Engineer: The target is a bacterial four helix bundle protein: MTDQVRRSSRAVASMIAGAWARRRYPAAFIDKVNQAQGEASESQAWLDQVLDCGCISPDKHVELDAMFQALGGKLQRMIDKSGSFCG

The starting design is a 79-residue minibinder: NKKKKIKIILSFHLHQFFKLALSLAFEIIDIHMDAAESDDESEDEKDRRVERKLRRAFRRHERKMRRLERQLARELAAA

The predicted pose of the binder on its target:
């Protein structure tokens, strides 16, 4: 479980960091951010399973779920602002 | 009891693992957004600054993850 969370967290961050290297090509930049969105959704699914097994309290799950929602919003804003990175 | 103690230890550490992951992602996004707002740098200067910040963020995250993993191992062995 911790290994899966660790892998997913590094994948999200790595894909976002990789978008910087692609910033001159809007489609490539957006694709990397979309990949990060997918990995964030996978991590959120793991969070739900951690709650279901009783391995995290409901109040901590609510806190973390709100943070994942904020992350999704920030990733969408990166896509919306892709022209600002490219150029 | 031992089973209850182990569950408390795991709950704390899972919560911390998720928070560290999200903190890193937020920091990487912030580095991108700050660079997008900058007008007073050449693209080469911006690249060097961003790459330095990215490298530092990943190293800091790795140190925090290793510390958390060691603490988890110690607490489980003592439980």
């Amino acid at each position: 479980m911790t290994d899966q969370v660790r892998r997913s967290s590094r994948a999200v961050a790595s894909m976002i960091a990789g978008a910087w290297a692609r910033r001159r090509y809007p489609a490539a930049f957006i694709d990397k951010v979309n990949q990060a969105q997918g990995e964030a959704s996978e991590s959120q699914a793991w969070l739900d399973q951690v709650l279901d097994c009783g391995c995290i309290s409901p109040d901590k799950h609510v806190e973390l779920d709100a943070m994942f929602q904020a992350l999704g919003g920030k990733l969408q804003r990166m896509i919306d602002k892709s022209g600002s990175f490219c150029g | 009891n031992k089973k209850k103690k182990i569950k408390i230890i795991l709950s704390f550490h899972l919560h911390q693992f998720f928070k560290l992951a999200l903190s890193l992602a937020f920091e990487i996004i912030d580095i991108h957004m700050d660079a997008a707002e900058s007008d007073d740098e050449s693209e080469d200067e911006k690249d060097r600054r961003v790459e330095r910040k990215l490298r530092r963020a990943f190293r800091r995250h790795e140190r925090k993850m290793r510390r958390l993993e060691r603490q988890l191992a110690r607490e489980l062995a003592a439980a």

How does it sit?

Analyst: All structures and outcomes here are computed, not measured. The binder's first helix lays Phe18, Leu22, Phe26 and Ile29 along a hydrophobic target surface that includes Leu64, Phe68, Leu71 and Met78. Its second helix covers target Trp20 and pairs acidic side chains with target Arg6, Arg10 and Arg23.

Engineer: How do the binder mutations Lys19→Tyr, Leu24→Pro and Ala25→Gly alter the interaction?

Analyst: The predicted interaction is greatly diminished. Tyr19 trades a salt bridge to target Glu63 for a hydrogen bond, and Gly25 only grazes target Leu71. Pro24 still meets target Ala13, but adjacent proline and glycine probably destabilize the first helix.

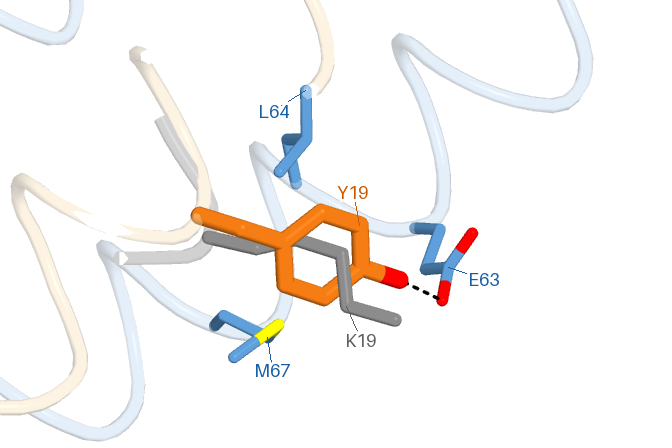
Lys19→Tyr beside target Glu63, Leu64 and Met67, with the old side chain gray, the new orange and target residues blue. Each close-up shows one of several predicted models, with close polar atoms joined by dashes; the text goes by what most predictions agree on, which may be fewer bonds.

Engineer: Could Ile28→Leu and Met33→Trp boost the starting design's affinity?

Analyst: Yes, predicted binding improves, making this the running best, on which mutants build until another beats it. Leu28 keeps target Ile16 and swaps Ala17 for Ala13. Trp33 keeps target Arg77 and Phe85 and swaps Met78 for Lys81. Its broad ring may suit that patch, but neither mutation is isolated here.

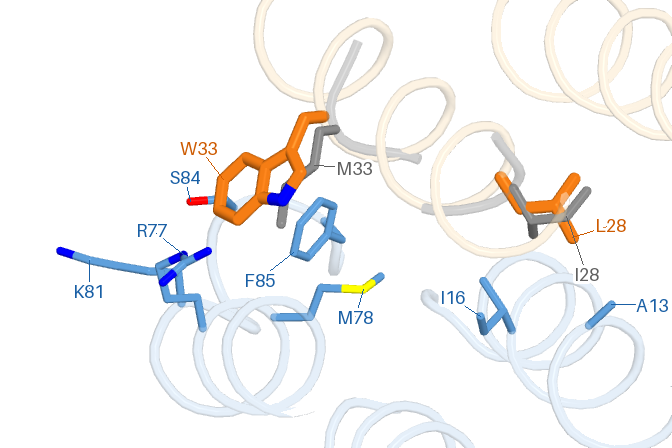
Ile28→Leu and Met33→Trp with target Ala13, Ile16, Lys81 and Phe85.

Engineer: Is the mutant with Phe26→Tyr, Trp33→Glu and Asp44→Gln predicted to bind more strongly?

Analyst: No, it appears comparable. Glu33 retains only target Phe85, and Gln44 loses a salt bridge to target Arg24. Tyr26's new hydrogen bond to the backbone of target Met67 may compensate.

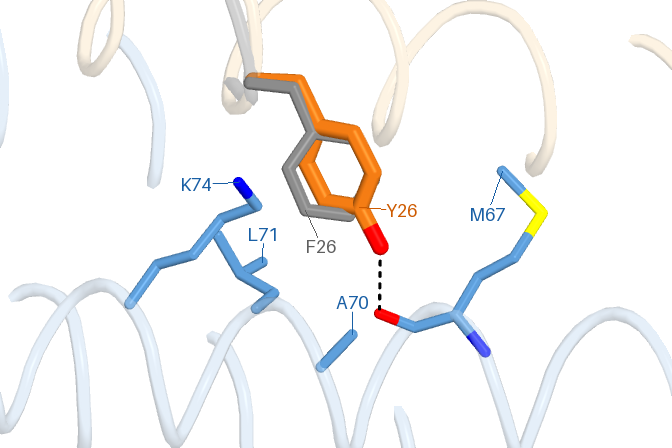
Phe26→Tyr with target Met67, Leu71 and Lys74.

Engineer: Would His15→Leu with Leu54→Glu loosen the grip?

Analyst: No, the modelled grip stays about the same. Leu15 gives up a hydrogen bond to target Glu63 but reaches hydrophobic Ile56. On the second helix, Glu54 keeps target Ala17 and leaves Trp20.

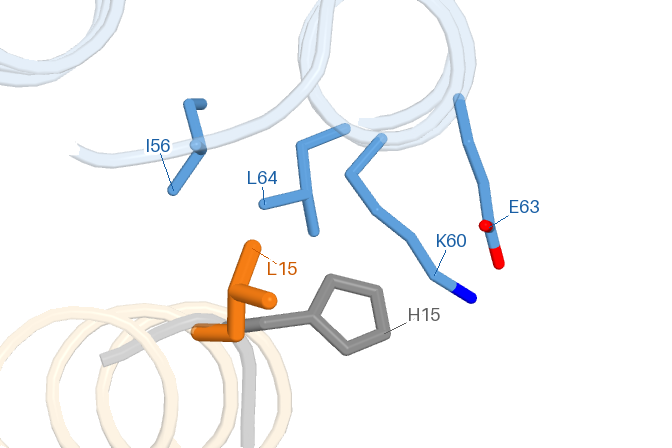
His15→Leu with target Ile56, Lys60 and Glu63.

Engineer: What do Phe26→Leu, Ala35→Leu and Glu43→Arg do to the interaction?

Analyst: They are predicted to weaken it sharply. Leu26 loses target Met67 and Ala70, while Leu35 stays against target Trp20, whose hydrogen bond to binder Asp47 disappears. Arg43 puts positive charge beside target Arg23 in place of a salt bridge, so repulsion plausibly contributes.

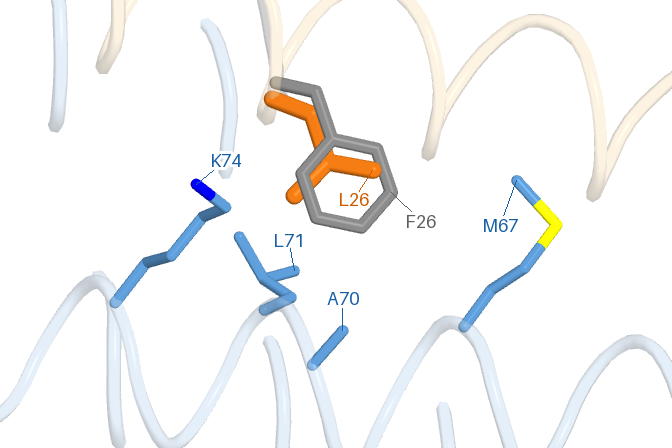
Phe26→Leu with target Met67, Ala70, Leu71 and Lys74.

Engineer: Could Leu14→Tyr and Glu69→Arg boost binding?

Analyst: Yes, computed binding improves, and both join the running best. Tyr14 rests against target Val50 and Cys55, which leucine only brushes, and binder Ser11 now bonds backbone to backbone with that cysteine. Better seating on this loop may outweigh position 69's lost salt bridge to target Arg6.

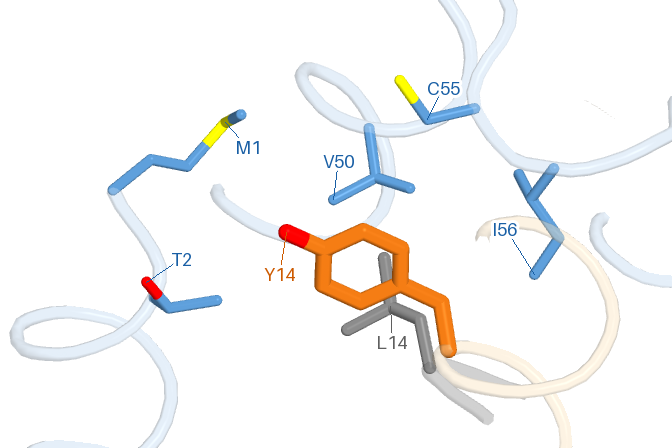
Leu14→Tyr with target Val50 and Cys55.

Engineer: Is the mutant with Phe12→Glu, Ser23→Asn and His32→Ala predicted to bind more strongly?

Analyst: Yes, it appears stronger and becomes the running best. Glu12 gives a previously idle position a salt bridge to target Lys60, while Asn23 just grazes target Met67. Ala32 surrenders histidine's packing and its hydrogen bonds to the target backbone at Ile16 and Trp20. The charge pair may help; the contacts at position 32 don't explain a gain.

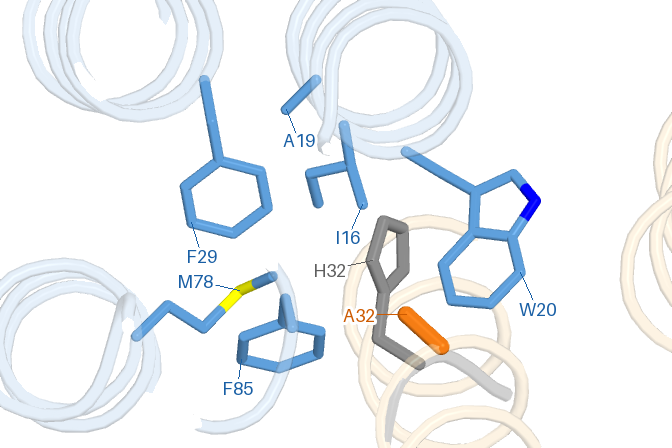
His32→Ala with target Ile16, Trp20, Met78 and Phe85.

Engineer: With His15→Asn and Ala35→Ile, would it lose grip?

Analyst: No, the expected grip is similar. Asn15 keeps target Lys60 but loses Glu63 and Leu64, while Ile35 meets target Trp20 as alanine does.

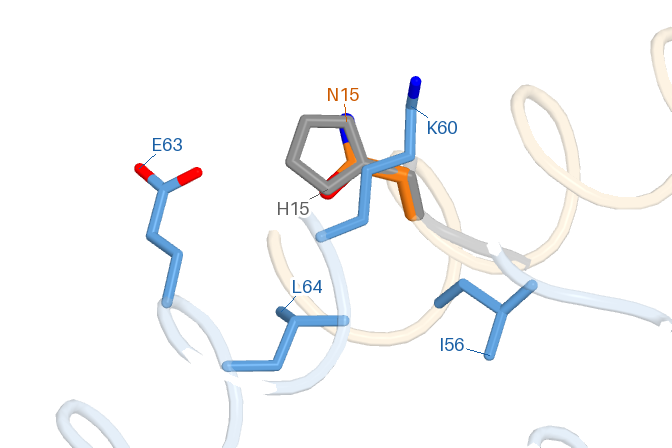
His15→Asn with target Lys60, Glu63 and Leu64.

Engineer: How do Lys7→Ile and Glu62→Lys alter the interaction?

Analyst: The predicted interaction hardly changes. Ile7 loses a hydrogen bond to the backbone of target Cys53, and Lys62 a salt bridge to target Arg10, suggesting neither link is essential.

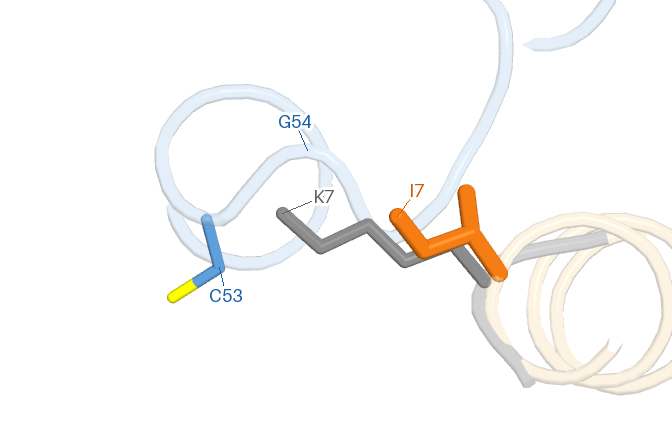
Lys7→Ile with target Cys53 and Gly54.

Engineer: Could His15→Asp and Trp33→Lys raise affinity?

Analyst: No, predicted affinity stays level. Asp15 pairs with target Lys60 but sits near like-charged Glu63, effects that may cancel. Lys33 sheds nearly all of tryptophan's packing, and the contacts don't explain why that is tolerated.

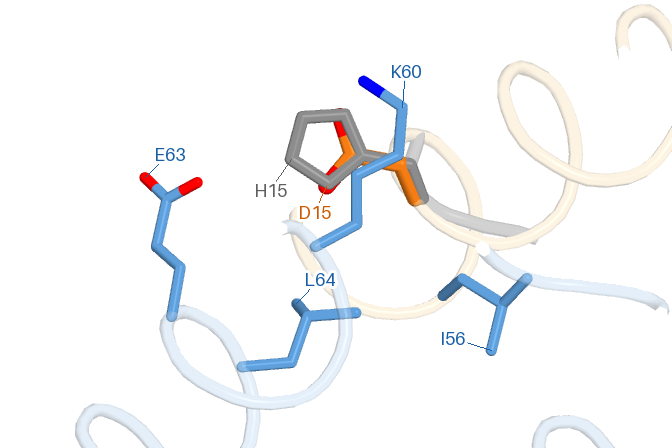
His15→Asp with target Lys60 and Glu63.

Engineer: Is stronger binding predicted for Glu12→His with Phe18→Val?

Analyst: No, this mutant appears weaker. His12 drops the salt bridge to target Lys60. Val18 keeps target Leu64 and Phe68 and gains Val5, but loses Trp46 and Leu47. The missing charge, the smaller side chain or both could be responsible.

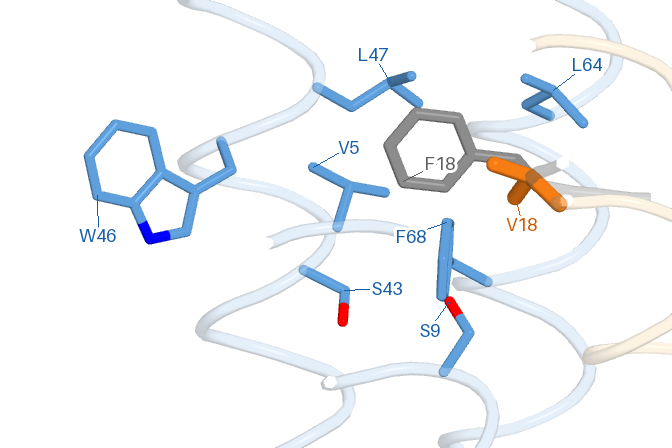
Phe18→Val with target Trp46, Leu47, Leu64 and Phe68.

Engineer: Would His15→Tyr and Trp33→Tyr loosen its hold?

Analyst: No, the modelled hold is about the same. Tyr15 reproduces histidine's contacts, including the hydrogen bond to target Glu63. Tyr33 loses target Lys81 and Ser84 but keeps a ring against Met78 and Phe85.

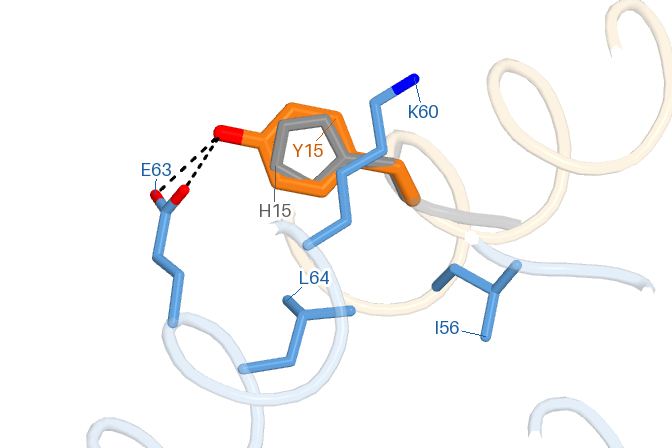
His15→Tyr with target Lys60, Glu63 and Leu64.

Engineer: What effect do Lys7→Met and Leu28→Ile have?

Analyst: The computed interaction is essentially unaltered. Met7 trades the hydrogen bond to target Cys53 for packing against Gly54 and Cys55. Ile28 keeps target Ala13 and Ile16 and adds Ala17, so either isomer seems to fit.

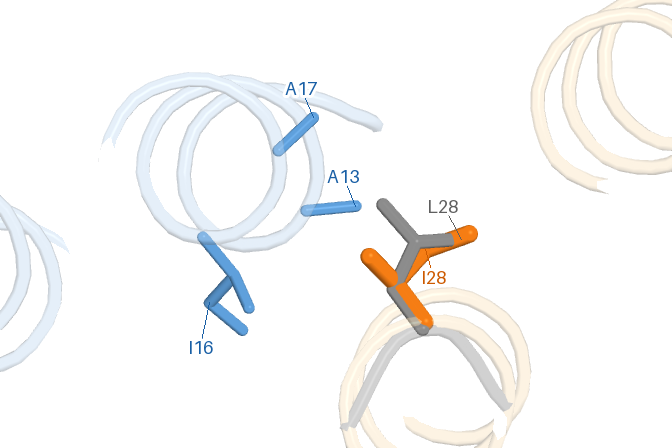
Leu28→Ile with target Ala13, Ile16 and Ala17.

Engineer: Could Ala21→Met and Phe26→Asp boost binding?

Analyst: No, binding is expected to stay level. Asp26 replaces the ring's packing with a salt bridge to target Lys74. Met21 reaches beyond target Ser9 to Ser43 and Phe68, perhaps making up for lost hydrophobic contact.

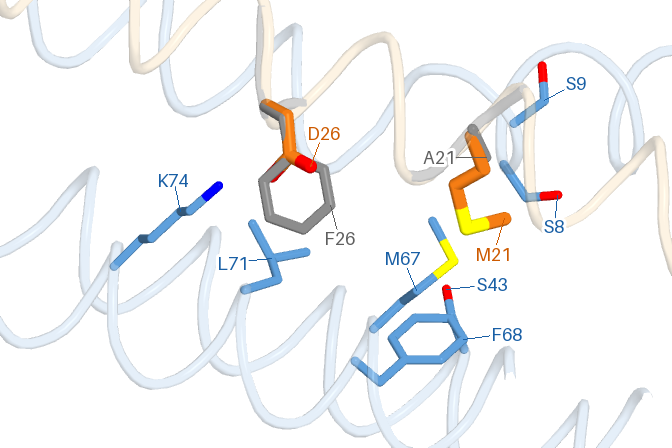
Ala21→Met and Phe26→Asp with target Ser9, Ser43, Phe68 and Lys74.

Engineer: Is the mutant with Phe17→Leu, Lys19→Glu and Asp47→Glu predicted to bind more strongly?

Analyst: No, it appears weaker. Leu17 loses target Trp46, and Glu19 faces target Glu63 with a like charge instead of a salt bridge. Glu47, though still acidic, loses the bonds to target Trp20 and Arg23, suggesting length matters there. Any of these could contribute.

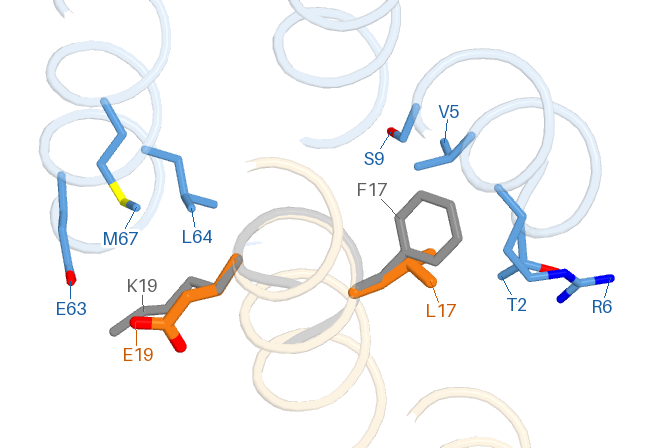
Phe17→Leu and Lys19→Glu with target Val5, Ser9 and Glu63.

Engineer: With Tyr14→Ile, Ala32→Met and Lys46→Leu, would it lose grip?

Analyst: Yes, the predicted grip loosens. Leu46 keeps target Trp20, and Met32 adds packing around target Ile16 and Met78. However, Ile14 loses target Cys55, as does binder Ser11's backbone, so release of that loop may dominate.

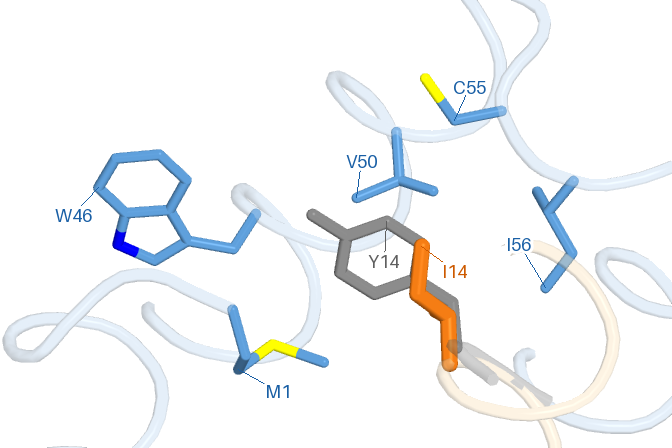
Tyr14→Ile with target Met1, Val50 and Cys55.

Engineer: How do Ala32→Lys and Ala35→Arg alter the interaction?

Analyst: The modelled interaction is diminished. Both alanines lie by target Trp20, but neither replacement finds a lasting partner, and binder Trp33 shifts onto target Ile16 and Trp20. Long, positive side chains probably suit this hydrophobic patch poorly.

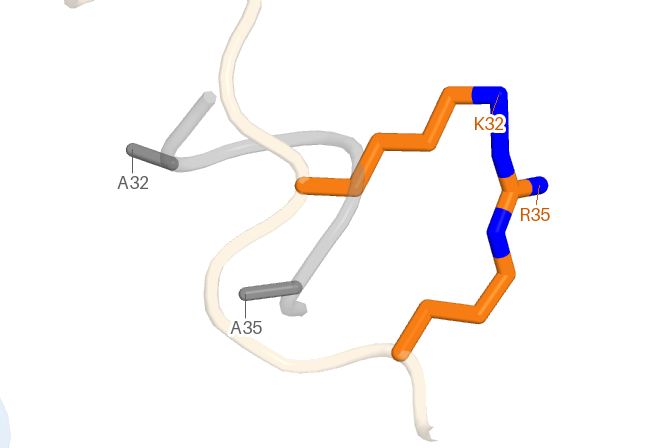
Ala32→Lys and Ala35→Arg, with the old binder laid onto the new pose and no target residue close enough to draw.

Engineer: Could Lys7→Phe, Ala25→Leu and Ala35→Ile boost affinity?

Analyst: No, predicted affinity falls steeply. Phe7 loses the hydrogen bond to target Cys53 and Ile35 keeps target Trp20, both changes tolerated in earlier mutants. Suspicion falls on Leu25, which adds target Ala13 to alanine's contacts with Val12 and Leu71. Its bulk may wedge the helices apart, consistent with binder Phe17 leaving target Ser9 and Trp46.

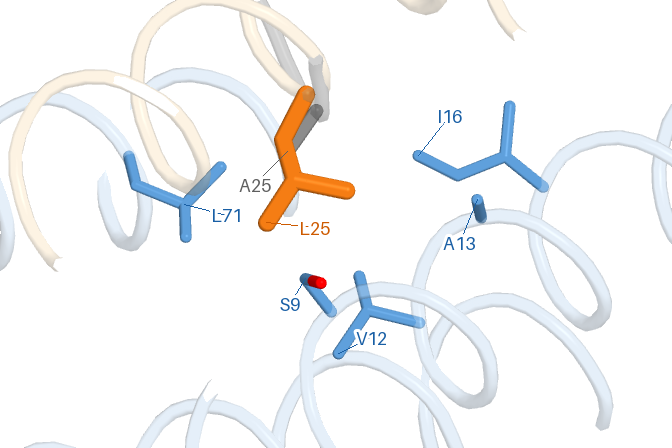
Ala25→Leu with target Val12, Ala13 and Leu71.

Engineer: Which design comes out best overall?

Analyst: The one carrying Phe12→Glu, Leu14→Tyr, Ser23→Asn, Ile28→Leu, His32→Ala, Met33→Trp and Glu69→Arg. It is predicted to bind far better than the start, with a confidently modelled interface.

Its sequence is: NKKKKIKIILSEHYHQFFKLALNLAFELIDIAWDAAESDDESEDEKDRRVERKLRRAFRRHERKMRRLRRQLARELAAA

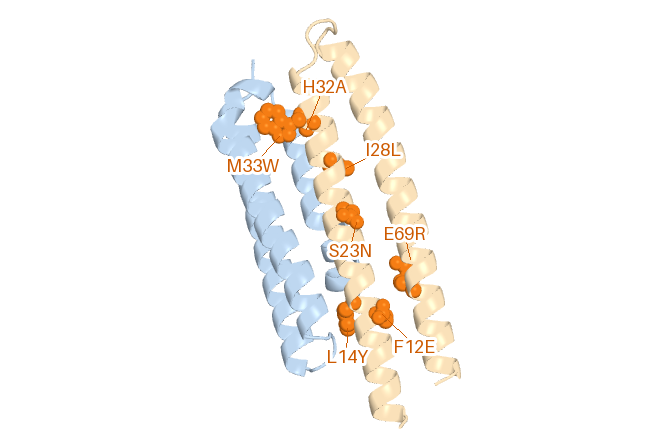
The final complex, with the target pale blue, the binder pale orange and side chains that differ from the start as orange spheres.

Engineer: What does this target want from a binder?

Analyst: The predictions favor a hydrophobic helical face, although grouped mutations leave individual credit uncertain. They favor aromatics at binder positions 14, by target Val50 and Cys55, and 17 and 18, by target Trp46, with a small alanine at 25. Binder Leu22 and Ile29 supply central packing but are never varied. Favored charges pair binder Glu12 with target Lys60, binder Lys19 with target Glu63, and binder Glu43 and Asp47 with target Arg23.

Binder positions 7, 15 and 33 appear more forgiving, and 26 accepts tyrosine or aspartate in the combinations tried. The predictions discourage proline or glycine mid-helix, bulk at 25, positive charges at 32 and 35, and like charges facing target Arg23 or, from position 19, target Glu63.